# Designing a nanobody against a ubiquitin-like protein from Lolium multiflorum

Arginine and lysine pose a double problem for a binder: their tips are charged, but their stems are hydrocarbon. This site on a ubiquitin-like domain-containing protein from Lolium multiflorum mixes both with small polar and hydrophobic residues, so each patch raises a choice between pairing charges and packing surfaces.

Target sequence: MSDRQRVKEEADDGLITIKVQDTDRFRVSYTMRKTDRLQALIDFYYARKPSVTRGSGRFLVDGARMQGWKTPADFNMEDGDEVDVFTDLVGGGGSTTACSMPEQPE

Starting nanobody (VHH): QVQLVESGGGLVQPGGSLRLSCAASGFTFSDYEMNWYRQVPGQGLEWVTSILPGGTTFYADSVKGRFTVSRDNPKSTVSLQMNSLKPEDTGVYYCMAFLDDGDDENHWGQGTQVTVSS

This is the structural model for those sequences.
């Protein structure tokens, strides 16, 4: 599983592609710099899956909770790494009206 | 051989419009989602919009309501209509496709420069 990409040594222009997946078998990929805030990935997920209430998801990388104010570098992420999203399925859809995600820090 | 070639960039005044185009070849275009990313000076690479094979579209909040993505499957092209352009839209716009999840291969065009300046 670890060598799914030819870019394991990474060209290191600072870009990595992160695979985002949730429990609903939804999978998307997001490309960002290791120094950019992970909020961009979180926002991308909700924009790509509008059926999920914004702010209802927990984002995990290697079992650790991921906060939007942190960066991929903060989690030692590399190209091809995965983020798992666990969401509330109550109601099944609809638009997000709140962006509050006060999660406990790790 | 997969190729993505962007065109249509240029210099435009704030409030103006541009239409970008991306010509795709070397794969079954109609099977895959297409994406636009941009590299803004002094900022990271950012996702702009996606369009699925069936035509469903998604937009970053910063461009929603101003940008419209479309695809022409018979011509293997994806287009980005950009209206009400702002200086913060200045950047290099890239067309991008993921062709196989198991391959992890991103295919990028060379980019087209958009400059919004008075």
């Amino acid at each position: 599983m670890s060598d799914r990409q030819r870019v394991k040594e990474e060209a290191d222009d600072g870009l990595i592609t992160i695979k985002v997946q949730d429990t609903d078998r939804f999978r998307v990929s997001y490309t960002m710099r290791k120094t950019d805030r992970l909020q961009a990935l979180i926002d991308f997920y909700y924009a790509r899956k509008p059926s999920v209430t914004r702010g209802s998801g927990r984002f995990l990388v290697d079992g650790a909770r991921m906060q939007g104010w942190k960066t991929p570098a903060d989690f030692n992420m590399e190209d091809g790494d995965e983020v798992d999203v666990f969401t509330d399925l109550v109601g099944g859809g609809g638009s997000t009206t709140a962006c509050s995600m006060p999660e406990q820090p790790e | 051989q997969v190729q993505l070639v962007e065109s249509g960039g240029g210099l435009v005044q704030p409030g103006g419009s541009l239409r970008l185009s991306c010509a795709a070849s070397g794969f079954t275009f109609s099977d895959y989602e297409m994406n636009w990313y941009r590299q803004v000076p002094g900022q990271g690479l950012e996702w702009v919009t996606s369009i699925l094979p069936g035509g469903t579209t998604f937009y970053a909040d910063s461009v929603k309501g101003r940008f419209t993505v479309s695809r022409d499957n018979p011509k293997s092209t994806v287009s980005l209509q950009m209206n009400s352009l702002k200086p913060e839209d200045t950047g290099v716009y890239y067309c991008m496709a993921f062709l196989d999840d198991g391959d992890d291969e991103n295919h990028w065009g060379q980019g087209t420069q958009v400059t919004v300046s008075s």

All structures and outcomes here are computed, and none is measured. Numbering is sequential along each chain.

At the start, binder E33, W47, S50 and F58 surround R48 on a target helix, while the binder's CDR3 loop meets target strand residues T17, K19 and S29. Each step mutates the working design, meaning the best binder so far.

## Step 1: S to M at position 50, F to L at position 58

Predicted binding drops sharply. In CDR2, S50 hydrogen-bonds to target R48, and F58 rests against target R48 and P50. The variant cannot be placed reliably, and either mutation could be responsible.

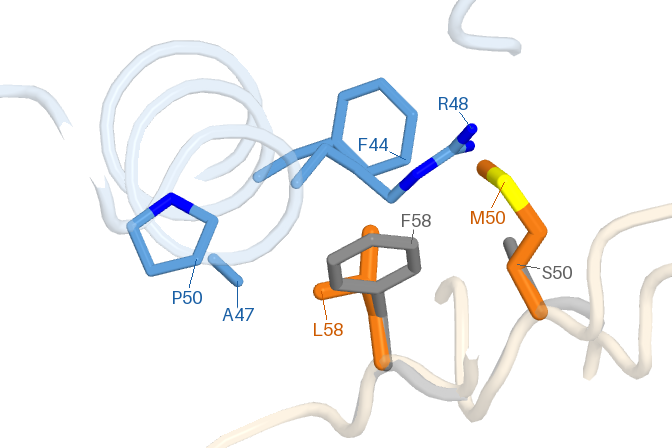
M50 and L58 overlaid on the earlier pose near target R48 and P50, with old side chains gray, new ones orange and target residues blue. The close-ups each come from a single predicted structure, whose polar contacts are dashed; only those that persist from model to model count as bonds in the text.

## Step 2: D to N at position 104

This variant is predicted to associate more readily than the working design, and replaces it. Binder D104 forms a salt bridge with target K19, whereas neutral N104 has no lasting partner. The pose also shifts, so the gain may come from a better overall fit. A modelled salt bridge is not always worth keeping.

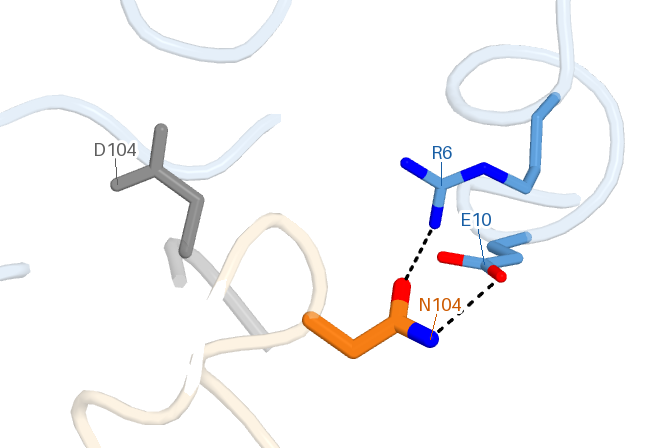
D to N at position 104, with the old binder overlaid on the new pose near target R6 and E10.

## Step 3: E to F at position 33, N to D at position 106

Per the model, binding moves steeply downward, and no dependable pose emerges. Phenylalanine cannot reproduce the salt bridge from E33, in CDR1, to target R48. Aspartate adds a charge where N106, in CDR3, hydrogen-bonds to target T17. This step cannot separate the two effects.

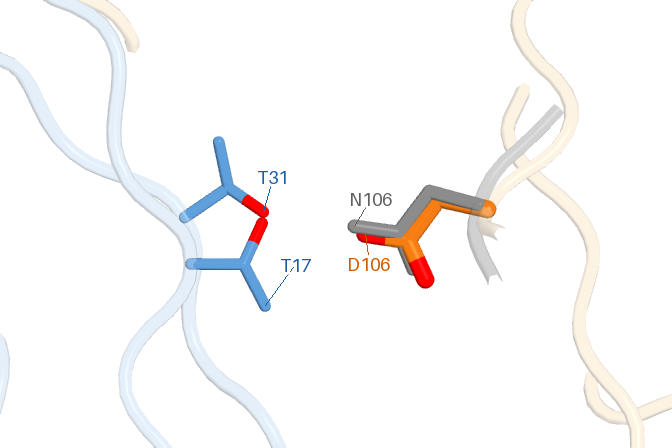
N to D at position 106, overlaid on the earlier pose beside target T17 and T31.

## Step 4: L to D at position 52, E to Y at position 105

The binder is expected to hold on far more loosely than the working design. L52 in CDR2 only grazes target R48, and E105 in CDR3 has no stable contact. With the variant's placement uncertain, the contacts do not explain the loss.

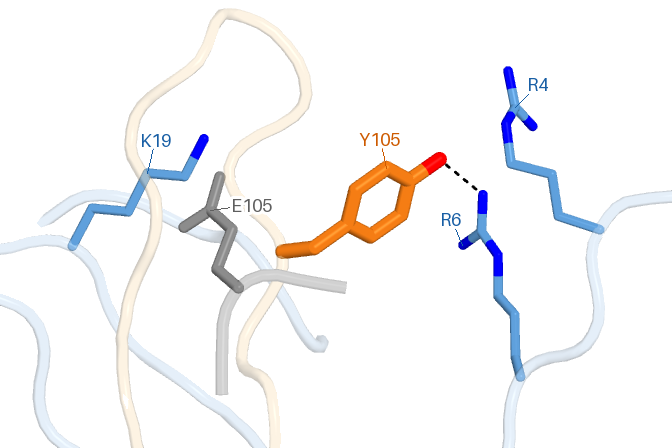
E to Y at position 105, with target R4, R6 and K19.

## Step 5: S to R at position 50

Computed binding is much worse than that of the working design, with no trustworthy pose. The small serine fits against target R48 and hydrogen-bonds to it. An arginine here probably brings both crowding and repulsion between positive charges.

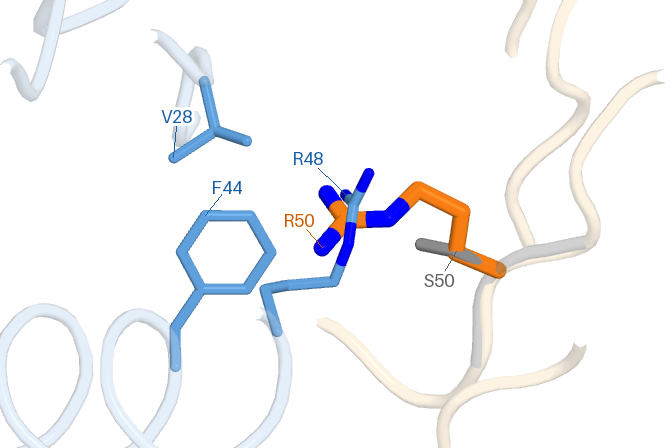
S to R at position 50, overlaid on the earlier pose with target V28, F44 and R48.

## Step 6: E to F at position 33

Set against the working design, this variant is a far weaker predicted binder and finds no clear pose. The mutation is therefore damaging even without its partner from step 3. The likely cause is the loss of the carboxylate that pairs with target R48.

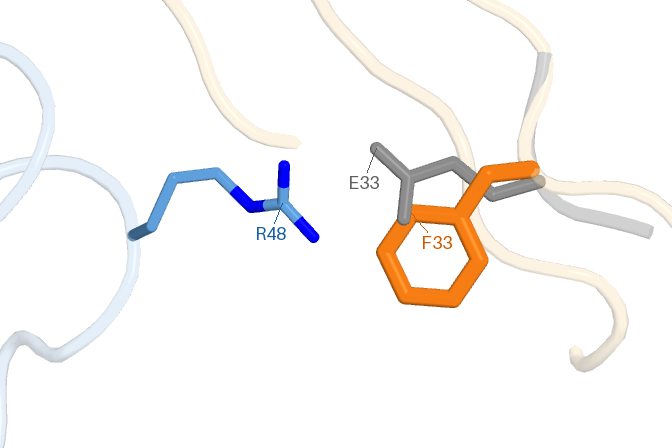
E to F at position 33, overlaid on the earlier pose beside target R48.

## Step 7: F to Q at position 58, N to Q at position 106

Modelled binding falls heavily, leaving the pose unresolved. A polar amide replaces the ring lying against target R48 and P50, and the side chain that hydrogen-bonds to target T17 grows by one carbon. Either could spoil the fit.

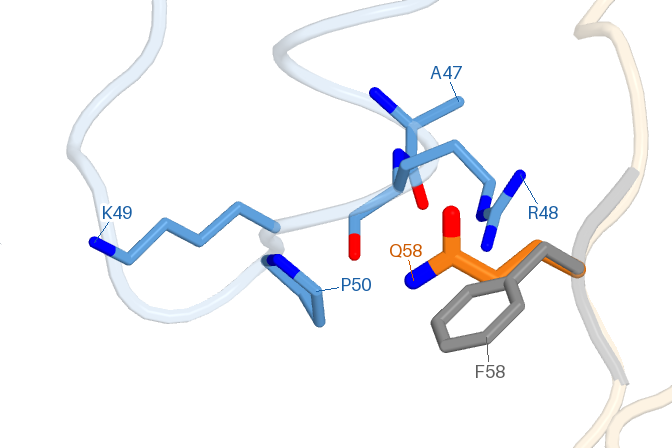
F to Q at position 58, overlaid on the earlier pose with target A47, R48, K49 and P50.

## Step 8: E to Q at position 33, S to E at position 50

The variant is predicted to associate far less readily and has no reliable placement. In effect, the negative charge beside target R48 moves from binder position 33 to 50. This suggests that a nearby charge is not enough, and that geometry or size matters too.

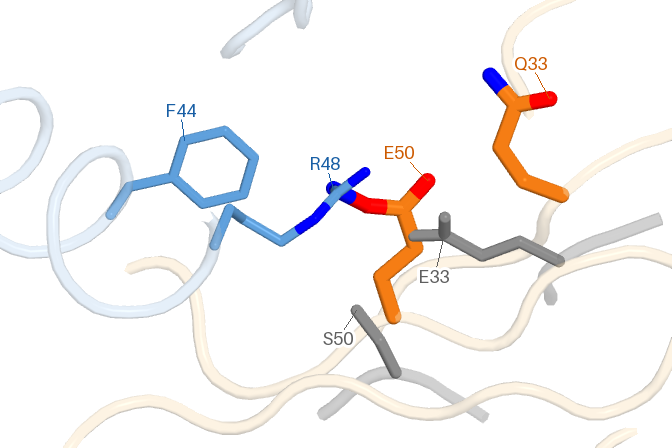
E to Q at position 33 and S to E at position 50, with target F44 and R48.

## Step 9: F to L at position 58, Y to N at position 59

In the model, binding moves far below that of the working design, and the pose becomes uncertain. Binder Y59 only brushes target A47, while F58 lies against target R48 and P50. That makes F58 the more obvious suspect, although Y59 could matter to the nanobody's own fold.

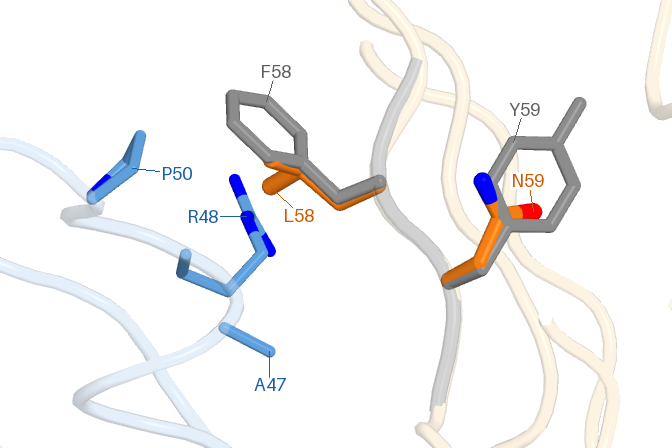
L58 and N59 overlaid on the earlier pose near target A47, R48 and P50.

## Step 10: F to Q at position 98, D to T at position 101

The binder is expected to hold on more tightly, so both CDR3 mutations join N104 in the working design. F98 packs against target S29, whereas Q98 only skims target T17 and S29. Position 101 has no steady partner before or after, and binder L45 loses its packing against target T31. These contacts do not account for the gain, and neither mutation can be credited alone.

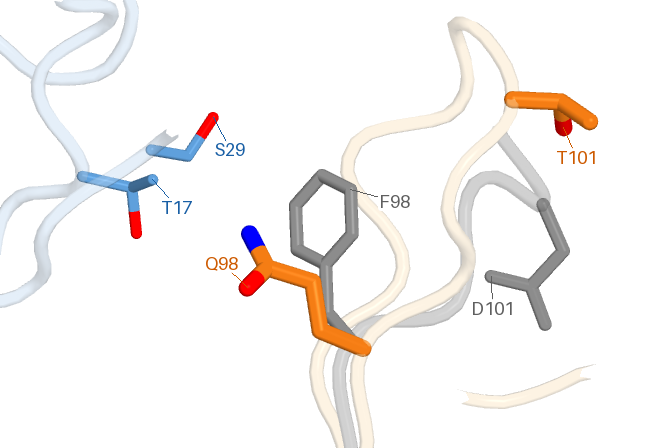
Q98 and T101 with target T17 and S29, the old binder overlaid on the new pose.

## Step 11: E to V at position 105

Predicted binding is far worse than that of the working design, with no convincing pose. E105 makes no persistent target contact, yet replacing it alone is costly. It may support the loop's shape or attract the basic surface from a distance, which would also fit step 4.

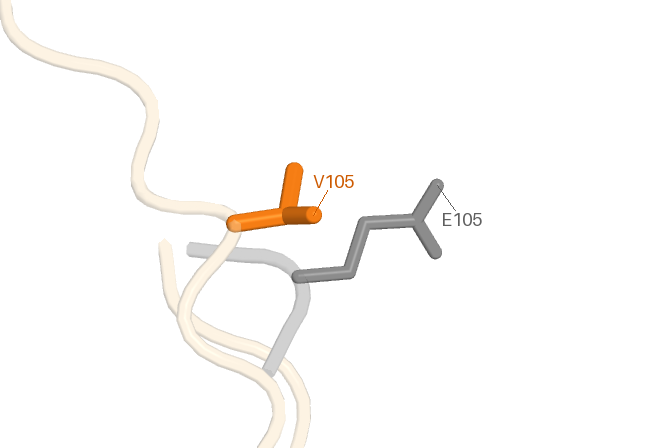
E to V at position 105, with no target residue close enough to draw.

## Step 12: E to P at position 33, S to Q at position 50

This variant is a much weaker binder in the model and cannot be positioned with confidence. Proline cannot form E33's salt bridge with target R48 and may distort CDR1. Glutamine may be too long to reproduce S50's hydrogen bond to the same arginine.

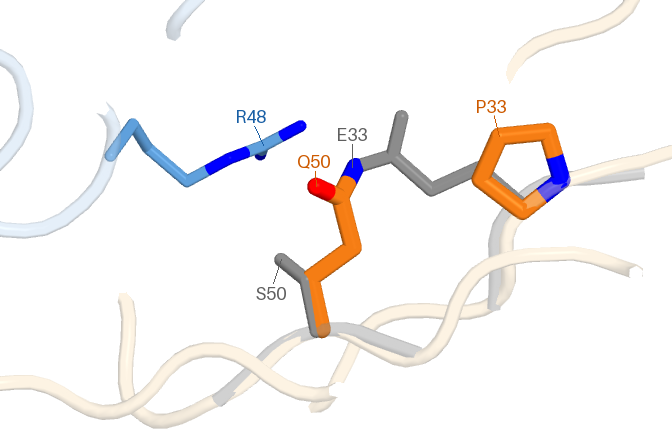
P33 and Q50 overlaid on the earlier pose beside target R48.

## Step 13: Y to F at position 59, N to H at position 106

Computed binding drops steeply. Binder Y59, in marginal contact with target A47, loses its hydroxyl, and a ring replaces the amide that hydrogen-bonds to target T17. Histidine may fit poorly there, but without a settled pose the cause stays open.

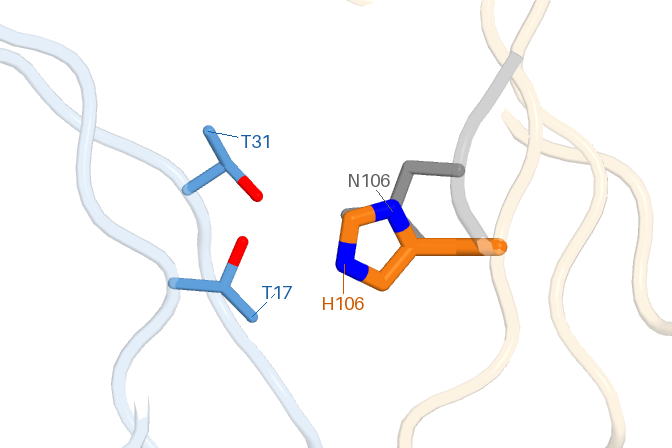
N to H at position 106, with target T17 and T31.

## Step 14: N to I at position 104, N to L at position 106

The variant is predicted to associate more readily and becomes the working design. The pose shifts, and I104 lightly touches target K19 and S29, where N104 has no stable contact. L106 trades the hydrogen bond to target T17 for packing against it. Threonine's methyl group and lysine's stem plausibly suit these aliphatic side chains, though their separate contributions are unknown.

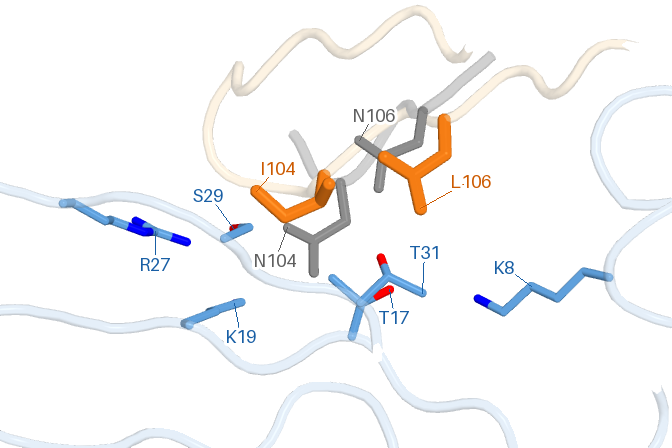
N to I at position 104 and N to L at position 106, with target residues including T17, K19 and S29.

## Step 15: F to M at position 58

Per the model, binding moves sharply downward, with no well-defined pose. Methionine is hydrophobic but lacks the flat ring that covers target R48 and P50. A need for that ring would also fit the losses in the variants carrying leucine or glutamine here.

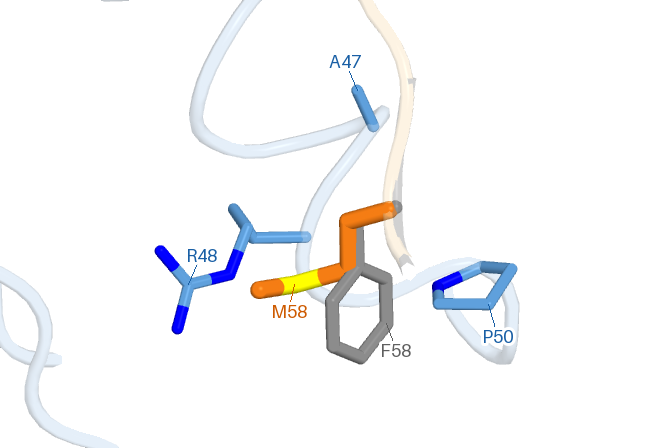
F to M at position 58, overlaid on the earlier pose with target A47, R48 and P50.

## Step 16: H to R at position 107

This variant is a roughly equivalent predicted binder, so the working design stays. H107 in CDR3 has no regular partner, and R107 just reaches target D3. Binder D100 also loses its salt bridge with target R27, which suggests that the bridge contributes little or that its loss is offset.

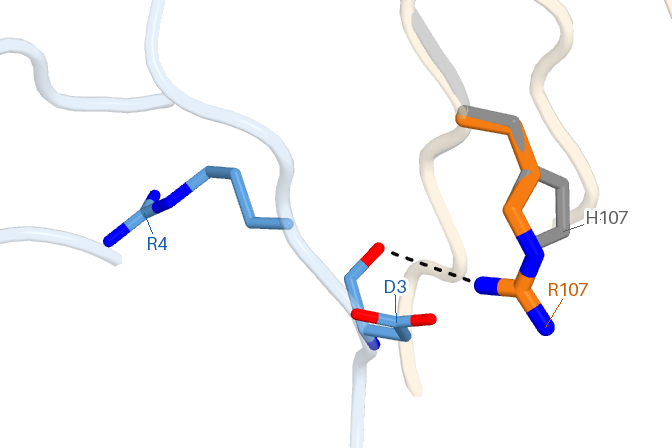
H to R at position 107, with target D3 and R4.

## The resulting design

The best design comes from step 14: QVQLVESGGGLVQPGGSLRLSCAASGFTFSDYEMNWYRQVPGQGLEWVTSILPGGTTFYADSVKGRFTVSRDNPKSTVSLQMNSLKPEDTGVYYCMAQLDTGDIELHWGQGTQVTVSS

It carries F to Q at position 98, D to T at position 101, D to I at position 104 and N to L at position 106. Its predicted binding is far better than that of the starting design, with moderate confidence in the modelled interface.

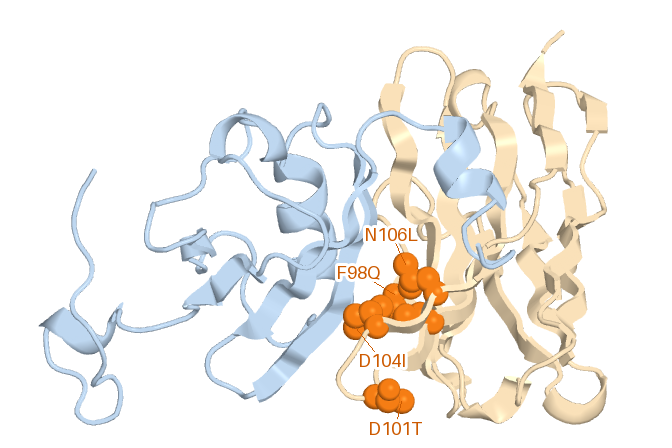
The final complex, with the target pale blue, the binder pale orange and side chains that differ from the start as orange spheres.

## What this target wants from a binder

Around target R48, the predictions favor a carboxylate at binder position 33, a small hydrogen-bonding residue at 50 and an aromatic ring at 58.

The binder's framework, untested by mutation, supplies much of the remaining interface. W47 lies against target Y30, F44, A47 and R48, Y37 and W108 meet target T31, and L45 contacts target L15 and D36. Q39 hydrogen-bonds to target R33, and D61 pairs with target R54, although binder K64 puts a like charge nearby.

The predicted gains all come from CDR3. They favor an uncharged residue at 104, best as isoleucine paired with leucine at 106 against target T17, along with the neutral polar pair Q98 and T101. The changes to avoid are bulk or positive charge at 50, loss of the acid at 33 or the ring at 58, and replacement of E105, despite its lack of a steady contact.